The target is an ASCH domain-containing protein from Bacteroidales, and the binder is a 67-residue minibinder made of three helices. No binding was measured here: structures and outcomes alike are computational predictions.

Target sequence: MKPTKENTLYLTIKQVYFDAIVAGLKKEEYREIKNTTYKKYLEVDEEGWPLYHSGLIDAENPLLGDLCIWNNGVYPYVANQKWEYLSLAVGYAKARDTAIVEIEDITFEPLTDKEGHFARFSVSDDDEAKLDANGEYCFWLAVFHLGKVVEVHRK

Starting design: GLSPDMTDEEIYDKLKSMVEEAFKAKDKQAFDDIIEEIKKTFPKPKALYLLQLLIALMIEVARELRQ

Modelled complex:
Amino acid sequence: MKPTKENTLYLTIKQVYFDAIVAGLKKEEYREIKNTTYKKYLEVDEEGWPLYHSGLIDAENPLLGDLCIWNNGVYPYVANQKWEYLSLAVGYAKARDTAIVEIEDITFEPLTDKEGHFARFSVSDDDEAKLDANGEYCFWLAVFHLGKVVEVHRK
Amino acid sequence: GLSPDMTDEEIYDKLKSMVEEAFKAKDKQAFDDIIEEIKKTFPKPKALYLLQLLIALMIEVARELRQ
């Protein structure tokens, strides 16, 4: 398989993380799942709602928590199946460092505090401003598990 | 049930309770019903947000029940 426009997800990244990925030191890349970006990472139905893995909603399954932990399963979401490569660029200039890296797996991880609890948001109208600058709030991260670095171009 | 007039704290507490009851009753249809109630009760931007919360709560509660 080779990188194509159709199977390569283009992402901007900071230099420090780019360098670590190219050096083989950083094996995971994280992206917040937001209302404006979720379709990049998730399969959706015809109305644009995220698809959920069928095992997630099986209330009789005593392994539901295990279905949602890190393995090669698709939990809790169905990952966008197009992506086989990441194309990483440092910044937005025409002459910039870029790399293409294989995606070995896409998994999902909830945003948690240091005790492992989900972030709790305020219940007052003033705290609706917890949405980011684009009016989004994220409880979940898409996690790209990285494989081989197949191309590197330094400016 | 859920109501568009609820505060975010009320929604959080209600969703967690609904998830706990669904696991205790082993009622697989209950989770589909919760998803659909969110979709029909809230505007889509807030519903997308609450579905992320629901999934996180399902995982949290499932882990608590396994202990």
């Amino acid at each position: 398989m080779k990188p194509t426009k159709e199977n390569t997800l283009y992402l901007t990244i900071k230099q420090v993380y780019f360098d670590a990925i190219v050096a083989g030191l950083k094996k995971e890349e994280y992206r917040e799942i937001k209302n404006t970006t979720y379709k990049k990472y998730l399969e959706v139905d015809e109305e644009g709602w995220p698809l959920y893995h069928s095992g997630l909603i099986d209330a009789e399954n005593p392994l539901l928590g295990d279905l949602c932990i890190w393995n090669n399963g698709v939990y809790p979401y169905v990952a966008n199946q197009k992506w086989e490569y990441l194309s990483l660029a440092v910044g937005y200039a025409k002459a910039r460092d870029t790399a293409i890296v294989e995606i070995e797996d896409i998994t999902f991880e909830p945003l948690t505090d240091k005790e492992g609890h989900f972030a709790r948001f305020s219940v007052s109208d003033d705290d609706e401003a917890k949405l980011d600058a684009n009016g989004e709030y994220c409880f979940w991260l898409a996690v790209f598990h990285l494989g081989k670095v197949v191309e590197v171009h330094r400016k | 049930g859920l109501s568009p007039d609820m505060t975010d704290e009320e929604i959080y507490d209600k969703l967690k309770s609904m998830v706990e009851e669904a696991f205790k009753a082993k009622d697989k249809q209950a989770f589909d019903d919760i998803i659909e109630e969110i979709k029909k009760t809230f505007p889509k931007p807030k519903a997308l947000y609450l579905l992320q919360l629901l999934i996180a709560l399902m995982i949290e509660v499932a882990r608590e029940l396994r202990q």

In the starting model, helix 3 does most of the work. The binder's Leu48 sits among the target's Asn35, Tyr38, Trp49 and Pro50. Its Gln52 side chain hydrogen-bonds to the target backbone at Ile33, Phe139 and Trp140, and its own backbone also bonds to Trp140. Tyr49 rests on the target's Phe121, Tyr137 and Phe139. Helices 1 and 2 add lighter contacts around the rim. This design is the first current lead.

## Positions 23, 47 and 63

What happens when Phe23Tyr + Ala47Lys + Arg63Tyr changes one residue on helix 1 and two on helix 3? The mutant is predicted to bind far more weakly, so the current lead stays. Beforehand, Phe23 touches the target's Leu64, Ala47 lies against the target's Trp49, and Arg63 has no lasting contact. The mutant's model is too uncertain to show what replaces them, and the loss can't be pinned on any one mutation.

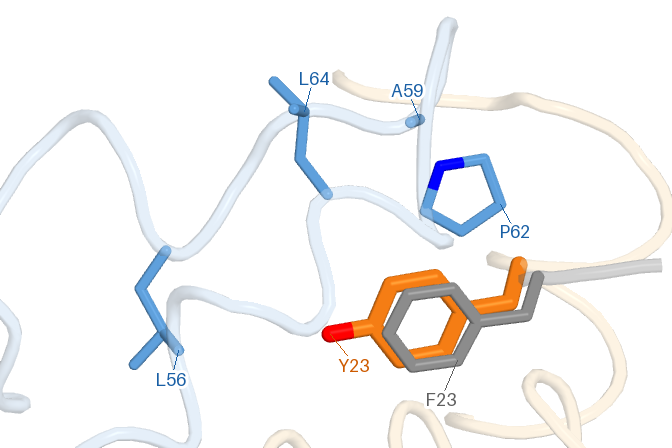
Close-up of Phe23Tyr near the target's Leu56, Ala59, Pro62 and Leu64, with the old side chain in gray, the new one in orange and the target's residues in blue. In every panel, a dashed line is a polar contact in that particular model; the text goes by what most predictions agree on, which may be fewer bonds.

## Positions 35, 46 and 56

Does Ile35Arg + Lys46Arg + Ala56Val, one mutation on helix 2 and two on helix 3, change the picture? It outperforms the starting design in silico and becomes the current lead. Val56 keeps Ala56's contact with the target's Phe118 and adds Trp140, perhaps because its larger nonpolar side chain covers more surface. Arg35 settles against the target's Tyr52, which Ile35 only grazed, while residue 46 has no steady contact either way. The three mutations share the credit.

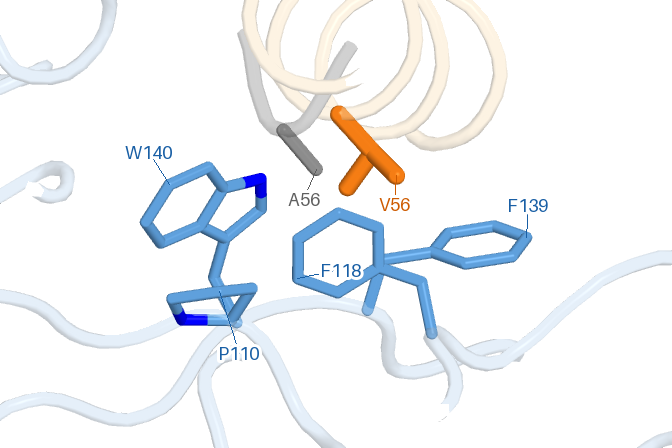
Close-up of Ala56Val near the target's Pro110, Phe118, Phe139 and Trp140.

## Position 63 alone

Is the long, charged side chain near the end of helix 3 needed, or will Arg63Ala do? The mutant scores level with the current lead, which is kept. Arg63 only brushes the target's Phe118, and Ala63 has no steady contact, so there was probably little to lose.

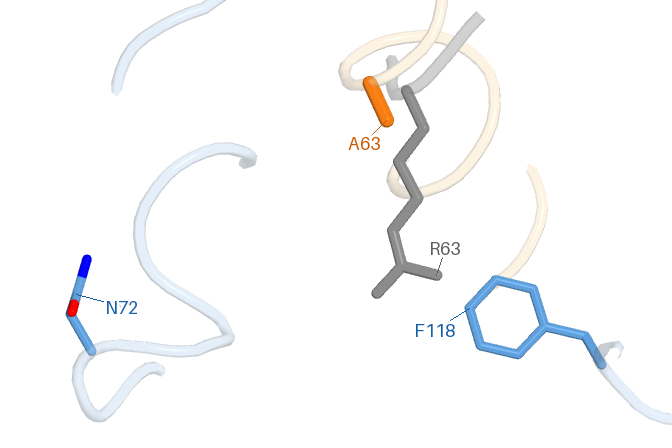
Close-up of Arg63Ala near the target's Asn72 and Phe118.

## Charges at 8, 28 and 39

How does the interface respond to Asp8Asn + Lys28Glu + Lys39Gln, which alters charge on helices 1 and 2? The mutant is computed to be about neutral, and the current lead stays. Asn8 keeps the contact with the target's Phe121 and removes a negative charge near the target's Glu128. Glu28 trades a contact with the target's Asp58 for faint ones with Ile57 and Ala59. Gln39 still lies on the target's Trp49. These rim positions seem tolerant, at least in this combination.

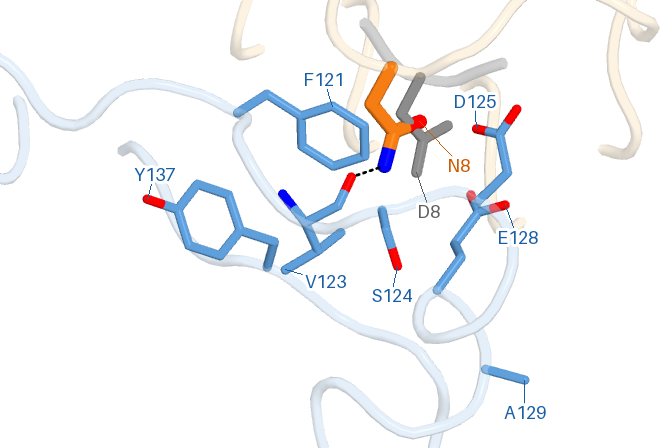
Close-up of Asp8Asn near the target's Phe121, Val123, Ser124, Asp125, Glu128, Ala129 and Tyr137.

## Positions 32, 47 and 52

Can the binder absorb Asp32Ala + Ala47Ile + Gln52Asp, with two of the mutations on helix 3? It is computed to be strongly unfavorable, and the current lead stands. The binder shifts on the target. Asp52 bonds to the target's Tyr52 and Tyr77, but Gln52's bonds to the backbone of Ile33, Phe139 and Trp140 are gone. Ile47 loses the target's Trp49, while Asp32 had only grazed Ile57. Losing the Gln52 network may matter most, though the trial doesn't isolate it.

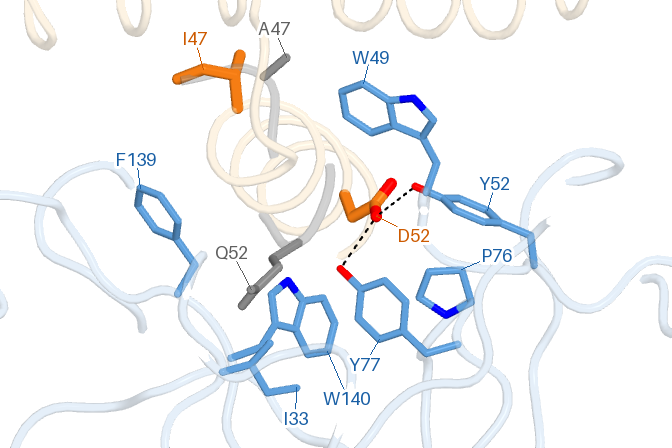
Close-up of Gln52Asp and Ala47Ile near the target's Ile33, Trp49, Tyr52, Pro76, Tyr77, Phe139 and Trp140.

## Positions 49, 50 and 52

What if the middle of helix 3 becomes more hydrophobic, through Tyr49Ile + Leu50Phe + Gln52Ile? The mutant scores far below the current lead, which remains. Tyr49 had covered the target's Phe121, Tyr137 and Phe139, Leu50 had touched Phe121, and Gln52 had held its backbone bonds. No reliable model shows the new contacts. One plausible factor is that isoleucine's side chain cannot hydrogen-bond as glutamine's does.

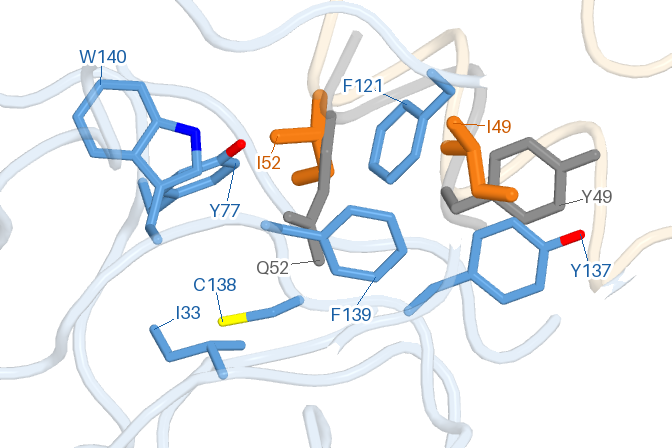
Close-up of Tyr49Ile and Gln52Ile near the target's Ile33, Tyr77, Phe121, Tyr137, Cys138, Phe139 and Trp140.

## Positions 12, 43 and 55

How does Tyr12Arg + Pro43Ser + Ile55Leu fare, spread over helix 1, a loop and helix 3? It is predicted to bind more tightly and becomes the current lead. The contacts don't explain why. Arg12 replaces a tyrosine that lay on the target's Arg120, putting two positive charges close together. Residue 43 touches nothing steadily before or after, and Leu55 keeps all of Ile55's partners: the target's Tyr52, Leu56, Pro76, Tyr77 and Trp140.

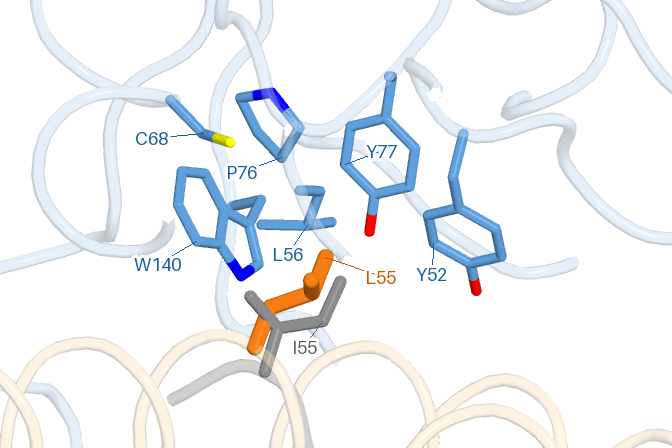
Close-up of Ile55Leu near the target's Tyr52, Leu56, Cys68, Pro76, Tyr77 and Trp140.

## Positions 8, 35 and 46

Does Asp8Asn + Arg35Met + Arg46Tyr, one mutation per helix, move the prediction? The mutant performs on par with the current lead in silico, so nothing is carried forward. Asn8 touches the target's Phe121 where Asp8 touched Val123. Met35 keeps Arg35's contact with the target's Tyr52, and Tyr46 picks up Phe121. That extra aromatic contact brings no visible gain here.

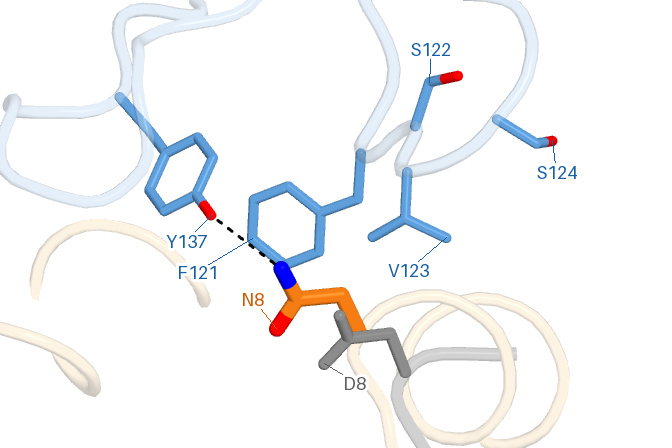
Close-up of Asp8Asn near the target's Phe121, Ser122, Val123, Ser124 and Tyr137.

## Position 47 alone

How much does the small side chain at the start of helix 3 contribute, if Ala47Gly removes it? The mutant is predicted to bind about equally well, and the current lead stays. Contact with the target's Trp49 fades to a graze, while Lys26, Lys44 and Val56 gain contacts with the target's Pro62, Gly48 and Phe139. Those gains may offset the loss.

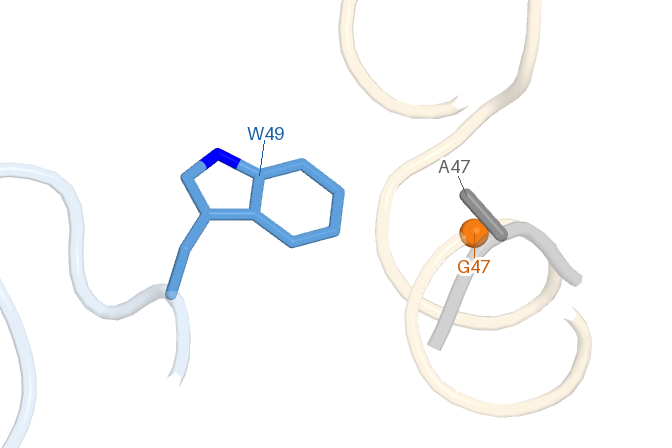
Close-up of Ala47Gly near the target's Trp49.

## Positions 44, 45 and 52

Will helix 3 accept Lys44Leu + Pro45Thr + Gln52Val? The mutant is expected to reduce affinity severely, leaving the current lead in place. Leu44 still covers the target's Trp49 but loses Lys44's bond to the backbone of Glu47. The backbone bond at residue 45 moves from the target's Asn35 to Tyr137. Val52 touches Phe121, Phe139 and Trp140 yet makes none of Gln52's hydrogen bonds, and the binder shifts. Lost polar pairing is a likely contributor, though the three mutations can't be separated.

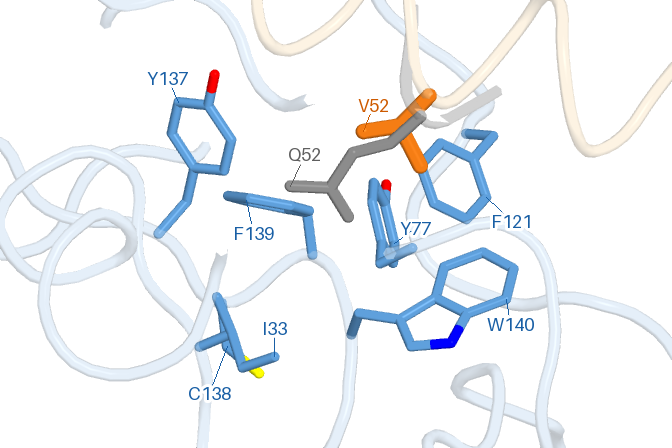
Close-up of Gln52Val near the target's Ile33, Tyr77, Phe121, Tyr137, Cys138, Phe139 and Trp140.

## Position 48 alone

Would a bigger aromatic, Leu48Trp, fill the helix 3 site better? It underperforms the current lead in silico by a wide margin and is dropped. Trp48 reaches the target's Ile33 and Lys34 and keeps Asn35, Tyr38 and Pro50, but loses Trp49. Pro45's backbone bond to Asn35 and Gln52's side-chain bond to the backbone of Ile33 also vanish. The indole is probably too bulky for this spot.

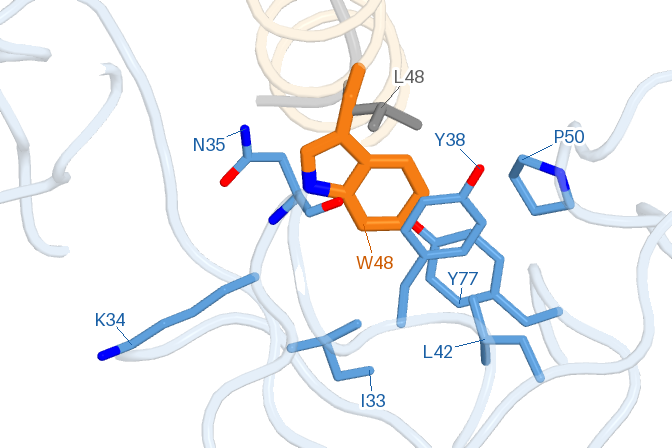
Close-up of Leu48Trp near the target's Ile33, Lys34, Asn35, Tyr38, Leu42, Pro50 and Tyr77.

## Position 13 alone

Can Asp13Asn matter on helix 1, at a residue with no steady target contact? The mutant scores above the current lead and replaces it. Asn13 has no steady contact either, so the interface offers no explanation. The mutation does remove a negative charge, but how that would help is unclear.

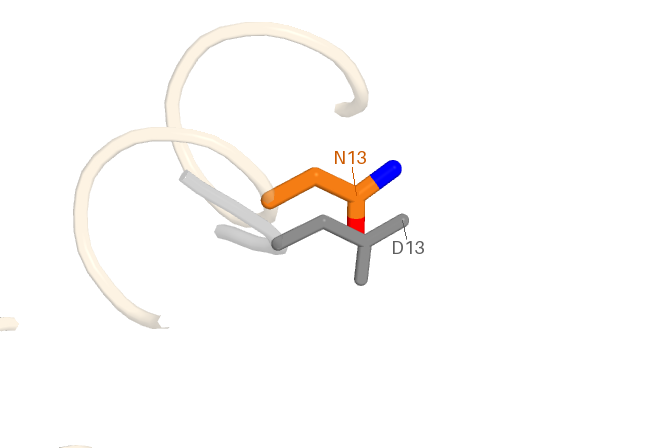
Close-up of Asp13Asn, with no target residue near enough to be drawn.

## Position 46 alone

What does Arg46Lys do, swapping one positive side chain for another and restoring the starting residue? It is computed to be favorable and becomes the current lead. Lys46 just grazes the target's Tyr137, where Arg46 had no steady contact. The binder also shifts: Asp8 now meets the target's Glu136 and Tyr137, and Glu9 meets Glu136, while Gln52 loses its bond to the backbone of Phe139. These mixed changes don't clearly account for the gain.

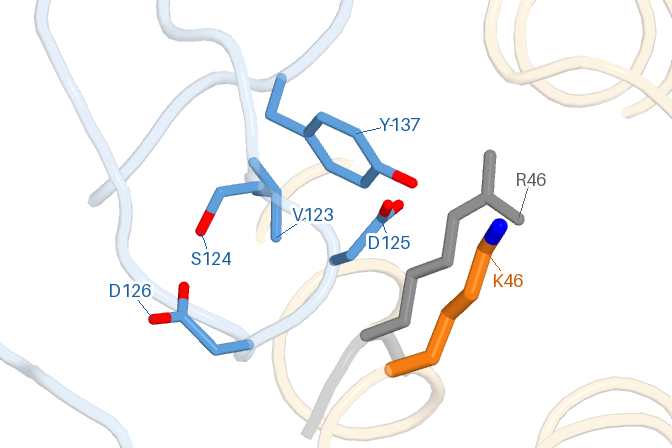
Close-up of Arg46Lys near the target's Val123, Ser124, Asp125, Asp126 and Tyr137.

## Positions 28, 48 and 59

Is there slack in the hydrophobic contacts, as tested by Lys28Val + Leu48Met + Ile59Gly? The mutant is predicted to bind much more weakly, and the current lead holds. Met48 keeps all of Leu48's partners, and Val28 swaps the target's Leu56 for Ile57. Gly59, however, only grazes Leu67, where Ile59 also covered Phe118 and Trp140. That lost nonpolar surface is a reasonable suspect, not a proven one.

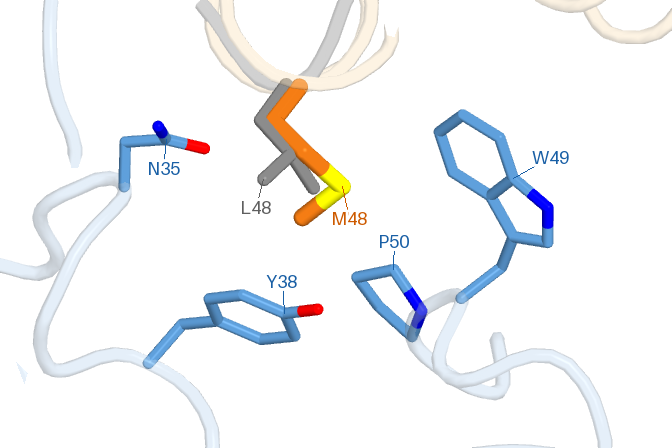
Close-up of Leu48Met near the target's Asn35, Tyr38, Trp49 and Pro50.

## Positions 12, 49 and 52

What follows from Arg12Phe + Tyr49Lys + Gln52Ser, which touches three well-connected residues? The mutant falls far below the current lead, which stays. Arg12 had formed a salt bridge with the target's Glu136, while Phe12 lies on Phe121. Tyr49 had touched five target residues and bonded to the backbone of Asp127, but Lys49 meets only Glu136. Ser52 keeps its backbone bond to Trp140 and loses the side-chain bonds. The combined loss of polar and aromatic contacts probably hurts.

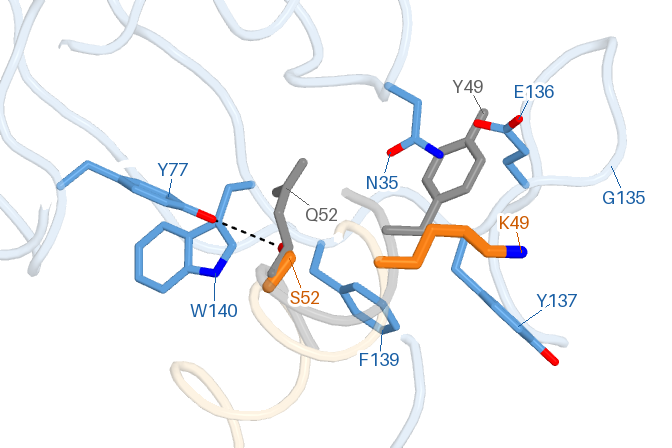
Close-up of Tyr49Lys and Gln52Ser near the target's Asn35, Tyr77, Gly135, Glu136, Tyr137, Phe139 and Trp140.

## Position 12 alone

Can a large aromatic stand in for the charge on helix 1, through Arg12Trp? The mutant is expected to reduce affinity, and the current lead is kept. Trp12 lies on the target's Arg120 but gives up the salt bridge with Glu136 and the bond to that residue's backbone. Tryptophan's lack of charge is the likeliest reason.

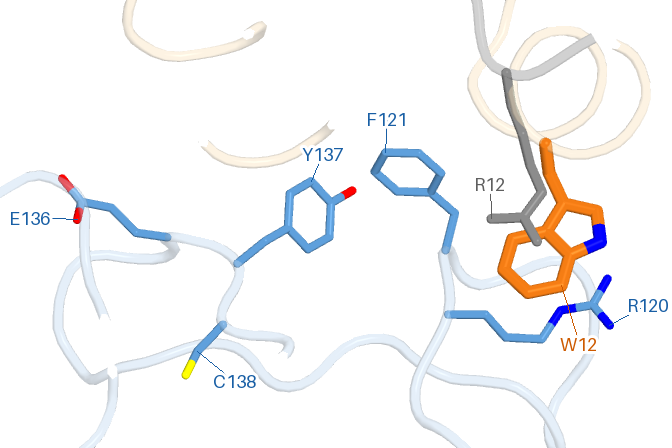
Close-up of Arg12Trp near the target's Arg120, Phe121, Glu136, Tyr137 and Cys138.

## The overall best

The Arg46Lys mutant remains the best design, predicted to bind far more tightly than the start. It carries Tyr12Arg, Asp13Asn, Ile35Arg, Pro43Ser, Ile55Leu and Ala56Val, with Lys46 back as it began.

Final design: GLSPDMTDEEIRNKLKSMVEEAFKAKDKQAFDDIREEIKKTFSKPKALYLLQLLLVLMIEVARELRQ

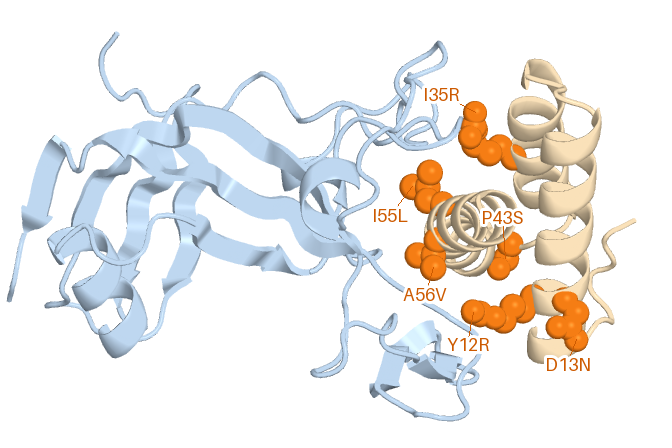
The whole final complex, with the target in pale blue, the binder in pale orange and the side chains that differ from the start as orange spheres.

## What this target wants from a binder

The predictions favor a helix 3 that combines nonpolar cover with a few well-placed polar groups. At 48, leucine suits the patch formed by the target's Asn35, Tyr38, Trp49 and Pro50, and tryptophan alone is strongly disfavored. At 52, keep glutamine, which bonds to the target's backbone: Asp, Ile, Val and Ser all appear in much weaker mutants, though always alongside other mutations. Tyrosine at 49 looks valuable with the same caveat, since Ile and Lys were never tried there alone.

Nonpolar side chains suit 55, 56 and 59, facing target residues such as Phe118 and Trp140. Position 47 should stay small: glycine is tolerated, while Lys and Ile appear only in poor combinations. On helix 1, arginine at 12 can pair with the target's Glu136, and tryptophan there is predicted to be worse.

The rim is more forgiving. Alanine at 63 costs nothing noticeable, and Asn8 is neutral in two combinations. Still, the gains from Asp13Asn and Arg46Lys show that quiet positions can shift a prediction for reasons the contacts don't reveal.